# Mutating a helical minibinder against RsbW

A phenylalanine on one helix of RsbW, the anti-sigma-F factor of Mycobacteriaceae, marks this binding site. It belongs to a hydrophobic patch bordered by aspartates and arginines.

Target sequence: MTETHTAPSGSHADDRSLTFQTAARLDNLAMIRTVVAAAATLDDADMDTVADLKLATDEACTRLIRASVPEATLTVRLDFHSDRLGIVAFTNCLPGEVFPLDSFSWHVLSSLVDHVETFEEDDPTGSARRIVGVTMITGRDATAAVQVAHG

Starting minibinder, 83 residues: HLMTPDELREFYRILGDSLLDGDTKDQVVSKIMKFVAKHGPDHQQVIDILQDLVNHFELDDKQDFKNYKLMKKVLKEVKGYLN

Predicted structure:
């Protein structure tokens, strides 16, 4: 019955998602930050949340890009819900740990968002390339901007 | 006291925004010292985080001397104010 909870219009009235791809290159980080910040701002996330997601995305994507195979494509998906914001970024990576536990990057991501989870998938065609990604979720209080105005 | 999770989030936000916005050394130091005055965090914890950030830029991006140089200067000056 879990899959039947997907109510299309009522539970998604204000939900928004965006997926985009870039070449996995460091010189694309400015564009990635800008897209994430703009989408979060237009979805009425408060300025602190926008700043945190921008920085978390920048750190996560930097690690992914530095670990990526030549000519990899970086995919970023943003999901905006009334009670949380989510970002998933992934690319094809060379062997090795991209997000070691207790690394500085792990501490930064864990401090900026409420939940961080890394994932790895082998290429289903059996190639040596693998997909590495990160899921970042932060809660939001839909009344946070209103609280500042009434506060 | 040691920073709470919310204070850590704020601190990392200050540092990250300053680097992306191209703040000068004086601007970064000023923001850090305002944060310290506002929250009263353990001074050694502040210094340790700044040191970790300097080390991160040195090890992670050997060609990005701008952020490394900036944060080394920031660390030195903040140490002077907190010690």
């Amino acid at each position: 019955m879990t899959e039947t909870h997907t109510a299309p219009s009522g539970s998604h009235a204000d939900d928004r998602s965006l997926t985009f791809q870039t070449a996995a290159r460091l010189d694309n980080l400015a564009m990635i930050r800008t897209v994430v910040a703009a989408a979060a701002t237009l979805d009425d996330a408060d300025m602190d949340t926008v700043a945190d997601l921008k920085l978390a995305t920048d750190e996560a994507c930097t690690r992914l890009i530095r670990a990526s195979v030549p000519e990899a494509t970086l995919t970023v998906r943003l999901d905006f819900h009334s009670d949380r914001l989510g970002i998933v970024a992934f690319t094809n990576c060379l062997p090795g740990e991209v997000f070691p536990l207790d690394s500085f990057s792990w501490h930064v991501l864990s401090s900026l968002v409420d939940h961080v989870e890394t994932f790895e998938e082998d290429d289903p065609t059996g190639s040596a390339r693998r997909i590495v990604g990160v899921t970042m979720i932060t809660g939001r209080d839909a009344t946070a901007a209103v609280q500042v105005a009434h506060g | 006291h040691l920073m709470t999770p919310d204070e850590l989030r704020e601190f990392y936000r200050i540092l990250g925004d300053s680097l992306l916005d191209g703040d000068t050394k004086d601007q970064v130091v000023s923001k850090i010292m305002k944060f310290v005055a506002k929250h009263g965090p353990d001074h050694q914890q502040v210094i340790d985080i700044l040191q970790d950030l300097v080390n991160h830029f040195e090890l992670d991006d050997k060609q990005d001397f701008k952020n490394y140089k900036l944060m080394k200067k920031v660390l030195k000056e903040v140490k002077g104010y907190l010690n």

The binder's first helix lies across target Asp48, Asp52, Leu55 and Leu112, while its third helix meets that phenylalanine, Phe104. All structures and effects here come from computation, not experiment. Each mutant is compared with its parent, the best design up to that point.

## Arg9Gln and Leu53Lys

Computationally, the binder carrying Arg9Gln and Leu53Lys binds far less favorably than the parent. Binder Arg9 normally pairs with target Asp52 and Asp114 and hydrogen-bonds to the backbone of Ser111 and Leu112, while binder Leu53 rests on target Phe104. The mutant cannot be placed reliably, and either the lost charge or the lost packing could be responsible.

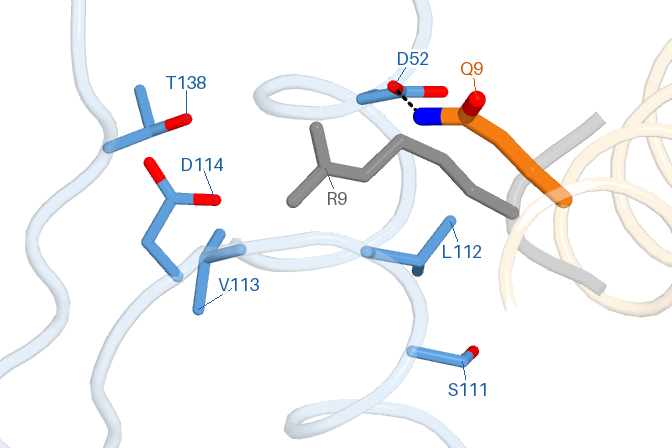
Arg9Gln, with the old side chain gray, the new one orange, and target residues including Asp52, Leu112 and Asp114 blue. Dashes in these pictures mark polar contacts in a single prediction; the text counts only contacts that most of the models share.

## Arg13Pro and Asp60Glu

The Arg13Pro, Asp60Glu mutant seems, in the model, to bind far less strongly than the parent. Binder Arg13 forms salt bridges with target Asp48 and Asp52, as binder Asp60 does with target Arg63 and Arg66. No convincing complex remains. Proline probably disrupts helix 1, though its effect cannot be separated from the glutamate's.

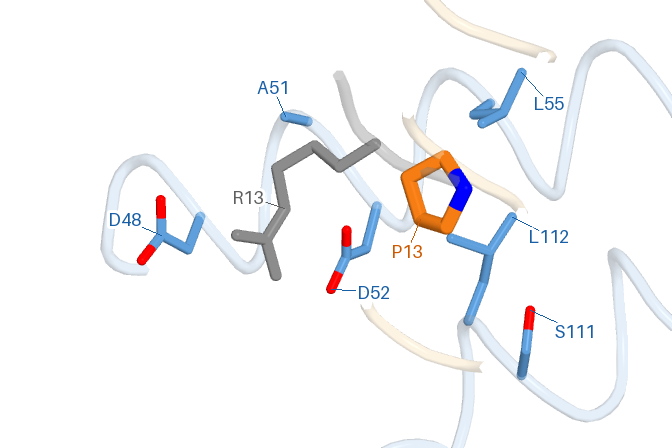
Arg13Pro beside target Asp48, Ala51, Asp52 and Leu55.

## Leu20Gly

The Leu20Gly binder is predicted to be far looser than the parent. The leucine, on helix 1, lies against target Arg33 and Leu55, and without it the binding mode is uncertain. Glycine offers nothing to pack with and may also weaken the helix.

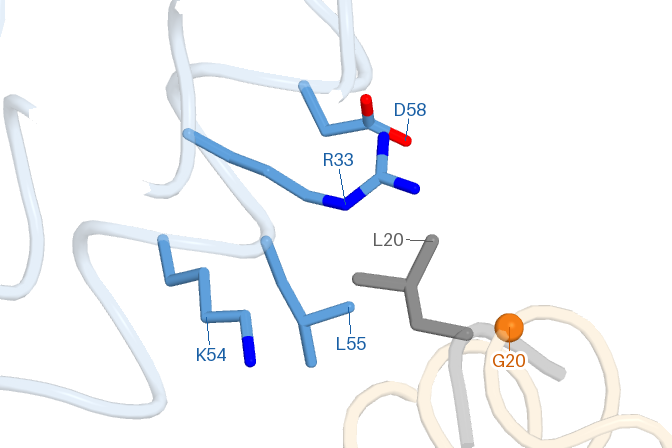
Leu20Gly near target Arg33 and Leu55.

## Tyr12Lys and Asp52Leu

Tyr12Lys with Asp52Leu in the binder produces much looser predicted binding. In the parent, Tyr12 covers target Phe104, Val108, Ser111 and Leu112, and the binder's own Asp52 also touches Phe104. The mutant has no dependable placement. Lysine plausibly suits this largely nonpolar patch poorly, but either mutation may contribute.

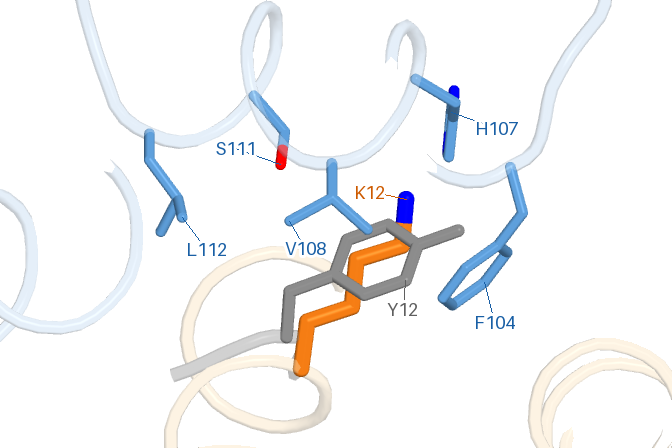
Tyr12Lys facing target Phe104, Val108, Ser111 and Leu112.

## Leu20Lys

By calculation, Leu20Lys compares very unfavorably with the parent. A positive charge replaces the hydrocarbon next to target Arg33 and Leu55. Repulsion from the arginine is a reasonable guess, although the complex is too uncertain to show it.

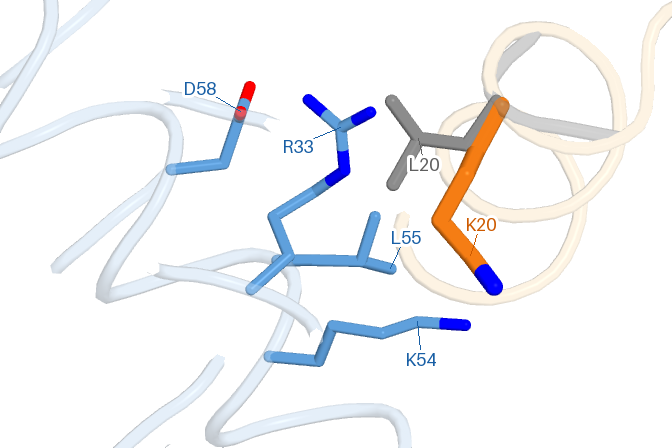
Leu20Lys laid onto the parent's pose, near target Arg33 and Leu55.

## Leu20Val

The Leu20Val mutant appears in the model to bind much less strongly than the parent. It finds no clear docking position despite staying hydrophobic. Valine is shorter and beta-branched, so it may fall short of target Arg33 and Leu55 or sit less comfortably in the helix.

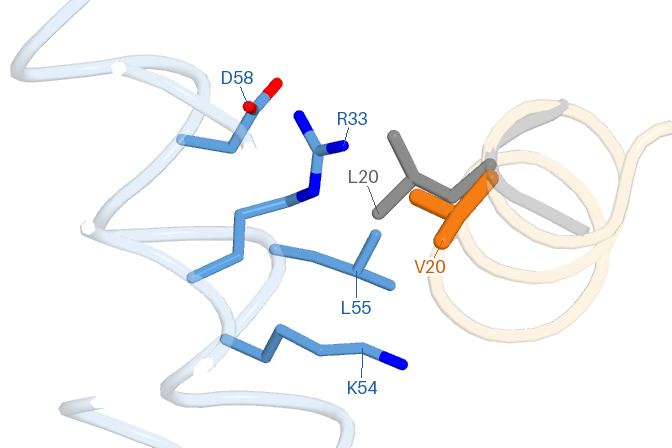
Leu20Val superimposed on the parent's pose, beside target Arg33 and Leu55.

## Arg9Ile and Leu20Ala

With Arg9Ile and Leu20Ala, the binder is expected to be far looser than the parent. Isoleucine cannot reproduce the salt bridges to target Asp52 and Asp114, and alanine has little reach toward target Leu55. Either loss might explain why no reliable complex emerges.

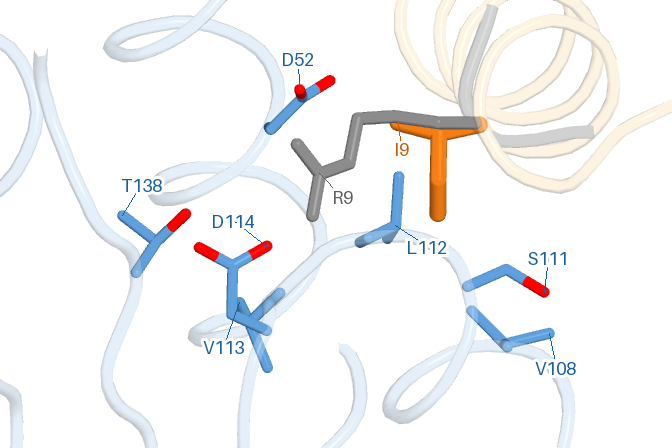
Arg9Ile in the parent's pose, among target Asp52, Leu112 and Asp114.

## Arg13Lys and Leu20Pro

Arg13Lys with Leu20Pro gives much weaker computed binding than the parent. Lysine keeps the charge that faces target Asp48 and Asp52, while proline removes the leucine and probably distorts helix 1. Given the other mutations at binder position 20, proline could suffice to explain the ill-defined complex, leaving lysine's effect unknown.

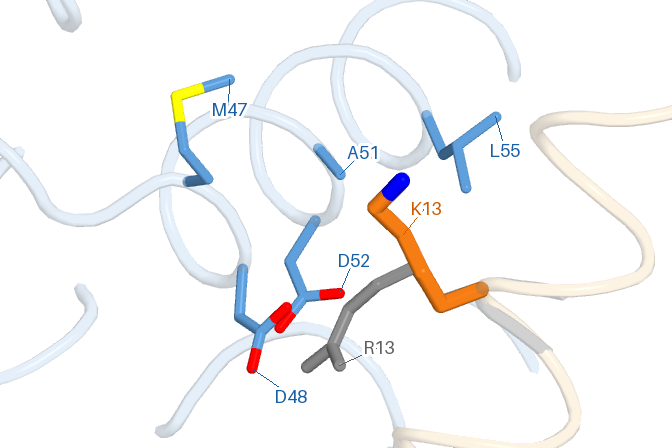
Arg13Lys overlaid on the parent's pose, near target Asp48 and Asp52.

## Asp60Gln

Computationally, the binder carrying Asp60Gln fares far worse than the parent. The aspartate sits in the loop after helix 3, pairing with target Arg63 and Arg66. Glutamine can hydrogen-bond but cannot form salt bridges, which may be why the mutant has no settled orientation.

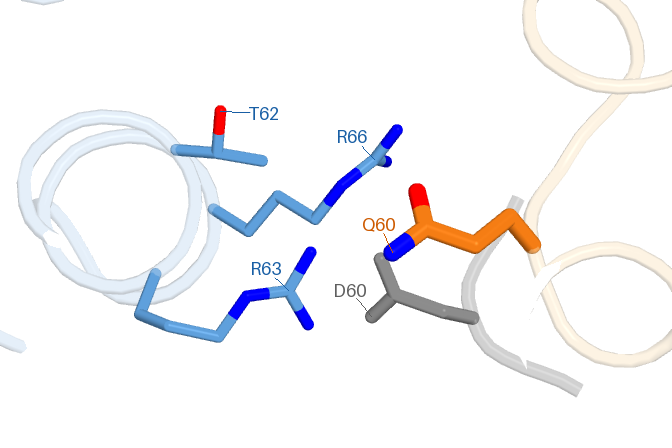
Asp60Gln laid onto the parent's pose, by target Arg63 and Arg66.

## Tyr12Arg and Leu20Phe

The Tyr12Arg, Leu20Phe mutant seems by prediction to bind far less strongly than the parent. Arginine brings charge to the patch around target Val108, and phenylalanine may be too bulky beside target Leu55. The complex is unreliable, and the two effects cannot be untangled.

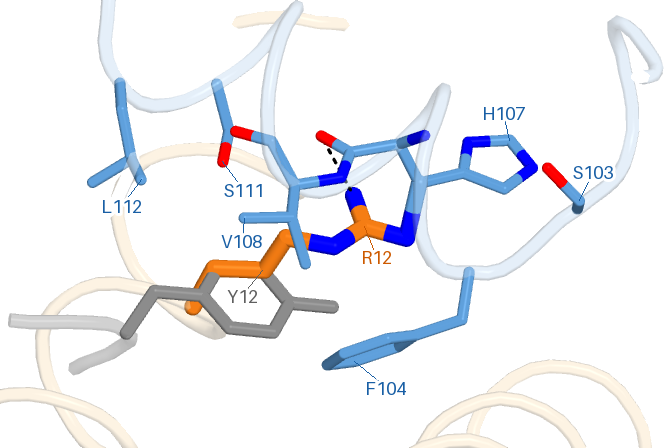
Tyr12Arg near target Phe104, His107, Val108 and Leu112.

## Asp60Leu

The Asp60Leu binder is modelled as much looser than the parent. Leucine resembles aspartate in shape but offers no charge to target Arg63 and Arg66, and placement is again uncertain. Together with the glutamine result, this suggests that this parent relies on an acid here.

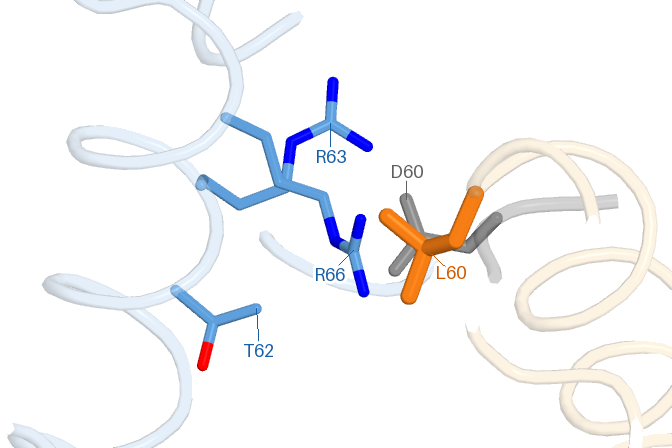
Asp60Leu beside target Thr62, Arg63 and Arg66.

## Pro5Arg

Pro5Arg produces far tighter predicted binding than the parent. The proline, early in helix 1, makes no consistent contact, whereas arginine hydrogen-bonds to the backbone of target Ser110, Val113 and Asp114. A target helix ends here, and the free carbonyls at such ends suit a guanidinium group, which probably explains the gain.

Elsewhere, binder His56 gains a hydrogen bond to target Glu59, and binder Asp60 loses its salt bridge to target Arg63. This mutant becomes the parent.

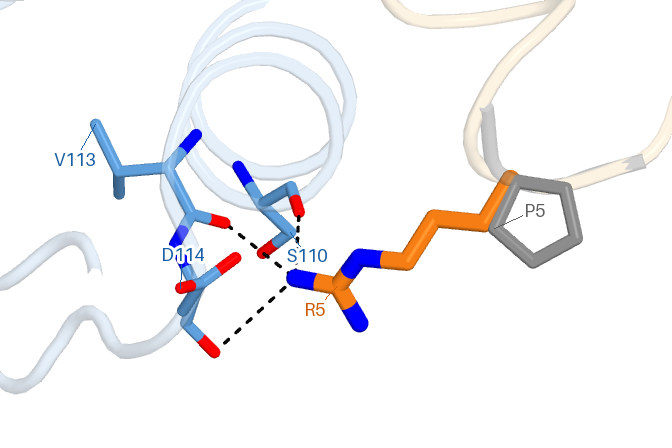
Pro5Arg with target Ser110, Val113 and Asp114.

## Ile49Tyr and Leu53Val

In the calculations, Ile49Tyr with Leu53Val compares very unfavorably with the new parent. On binder helix 3, Ile49 only grazes target Phe104, while Leu53 sits against it. Tyrosine may crowd the ring or valine may withdraw from it, but there is no trustworthy structure to decide.

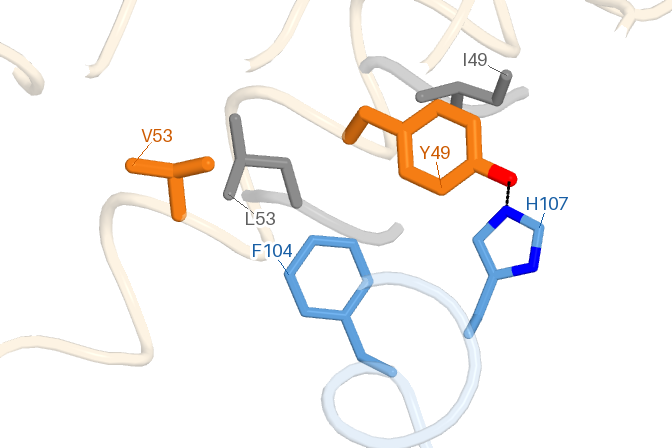
Ile49Tyr and Leu53Val near target Phe104 and His107.

## Arg9Leu and Asp64Tyr

The Arg9Leu, Asp64Tyr mutant appears computationally to bind much less strongly than the parent. In this parent, Arg9 holds target Asp114 and the backbone from Ser111 to Val113, and Asp64, on binder helix 4, pairs with target Arg66. Neither replacement can keep its salt bridge, a likely reason the binding mode becomes unclear.

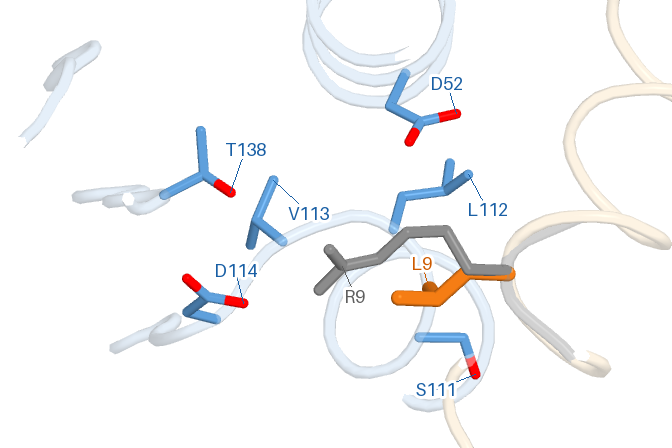
Arg9Leu in the parent's pose, beside target Ser111, Leu112, Val113 and Asp114.

## Leu53Ile

The Leu53Ile binder is predicted to be far looser than the parent. Isoleucine still lies against target Phe104, so the contacts do not explain the loss. Beta-branching may subtly disturb helix 3 or its fit to the ring.

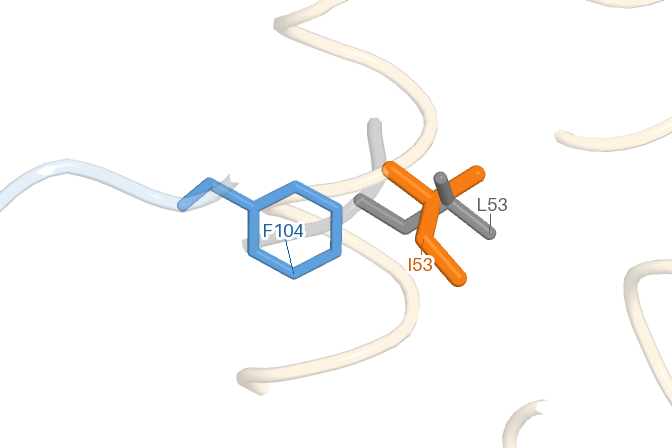
Leu53Ile against target Phe104.

## Arg9His and Asp64Asn

Arg9His with Asp64Asn yields much looser modelled binding than the parent. Histidine is short and mostly neutral, a poor stand-in for arginine at target Asp114, and asparagine removes the charge facing target Arg66. The complex is poorly defined, and neither mutation can be singled out.

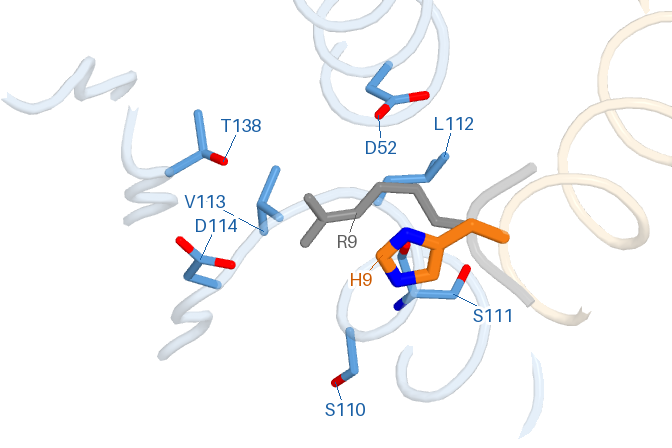
Arg9His among target Asp52, Ser111, Leu112 and Asp114.

## Asp17Thr and Glu58Asp

Computationally, the binder carrying Asp17Thr and Glu58Asp binds far more favorably than the parent. On helix 1, position 17 trades a salt bridge with target Lys54 for light contact with Ala51 and Leu55. In the binder's loop, Glu58 lies along target Arg66, which the shorter aspartate only brushes. Binder Arg5 also gains packing against target Asp114.

These contacts do not readily explain so large a gain, though threonine may suit its nonpolar neighbors better. Both mutations pass into the new parent, their separate effects unknown.

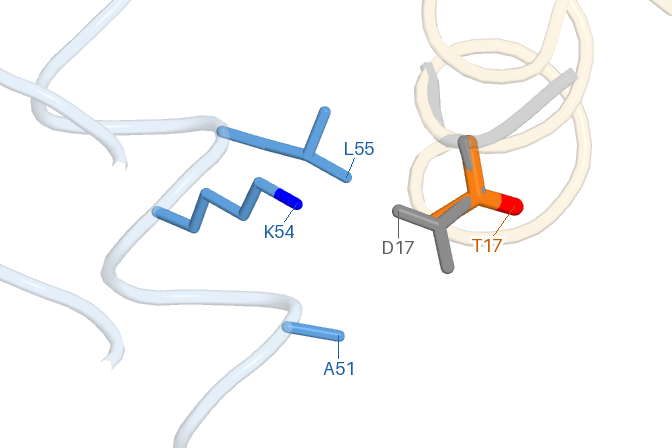
Asp17Thr beside target Ala51, Lys54 and Leu55.

## Asp64Tyr

The Asp64Tyr mutant seems, as modelled, to bind less strongly than the parent. The salt bridge to target Arg66 gives way to glancing contacts with Leu29 and Arg66. Binder Gln63 now meets target Leu26, but apparently this does not repay the lost charge pair.

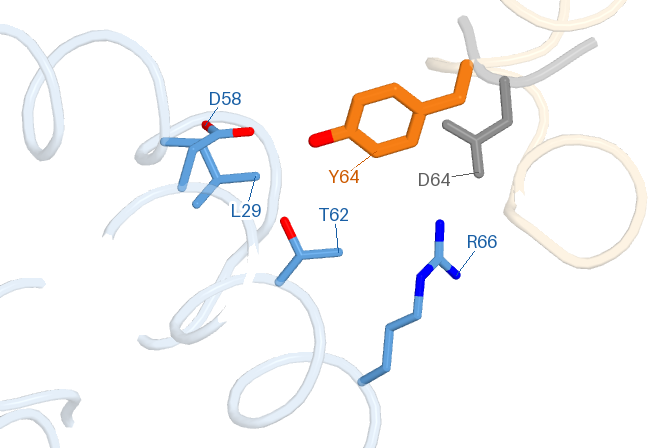
Asp64Tyr near target Leu29 and Arg66.

## Tyr12Thr

The Tyr12Thr binder is expected to be looser than the parent. Tyrosine spans target Phe104, His107, Val108, Ser111 and Leu112 and hydrogen-bonds to His107. Threonine keeps contact with Leu112 and hydrogen-bonds to Ser111, but seems too small to cover the rest.

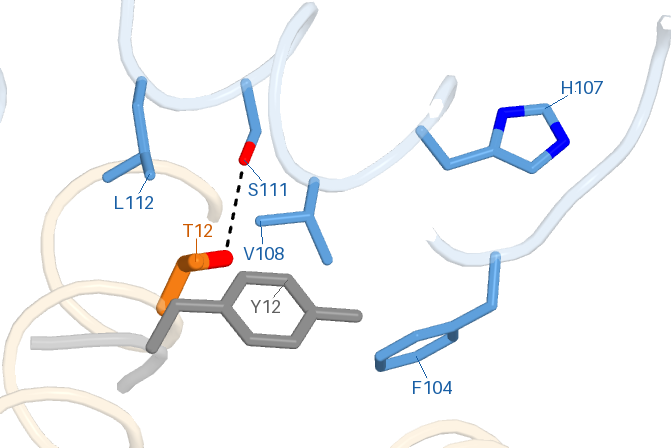
Tyr12Thr facing target Phe104, His107, Ser111 and Leu112.

## The design with Pro5Arg, Asp17Thr and Glu58Asp

The best design carries Pro5Arg, Asp17Thr and Glu58Asp. Its interface is modelled with confidence, and it is predicted to bind far better than the starting binder.

Final sequence: HLMTRDELREFYRILGTSLLDGDTKDQVVSKIMKFVAKHGPDHQQVIDILQDLVNHFDLDDKQDFKNYKLMKKVLKEVKGYLN

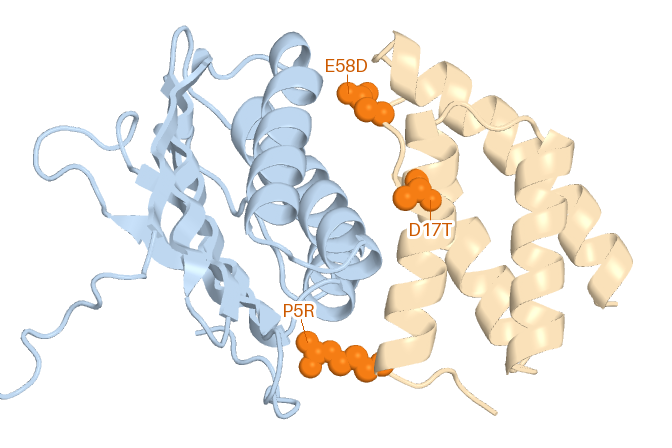
The final complex, with the target pale blue, the binder pale orange and the side chains changed from the start as orange spheres.

## What RsbW wants from a binder

The predictions favor a first helix bearing arginines: at positions 5 and 9 for the target backbone from Ser110 to Asp114, and at 13 for target Asp48 and Asp52. Only position 5 is tested alone, so the case for the others rests on contacts and double mutants. The same helix does best with tyrosine at 12, covering the patch around target Val108, and leucine at 20, against target Arg33 and Leu55.

On helix 3, binder Asp52, Leu53 and His56 gather around target Phe104, with His56 also bonding to target Glu59. Beyond it, acids are favored: binder Asp61 and Asp64 pair with target Arg66, and Asp60 matters at least in the starting design. Not every salt bridge needs keeping, since Thr17 with Asp58 is preferred despite losing one.

The predictions argue against neutralizing the helix 1 arginines or the aspartates at 60 and 64, against shrinking Tyr12, and against replacing Leu20 or Leu53, even with a similar hydrophobic side chain.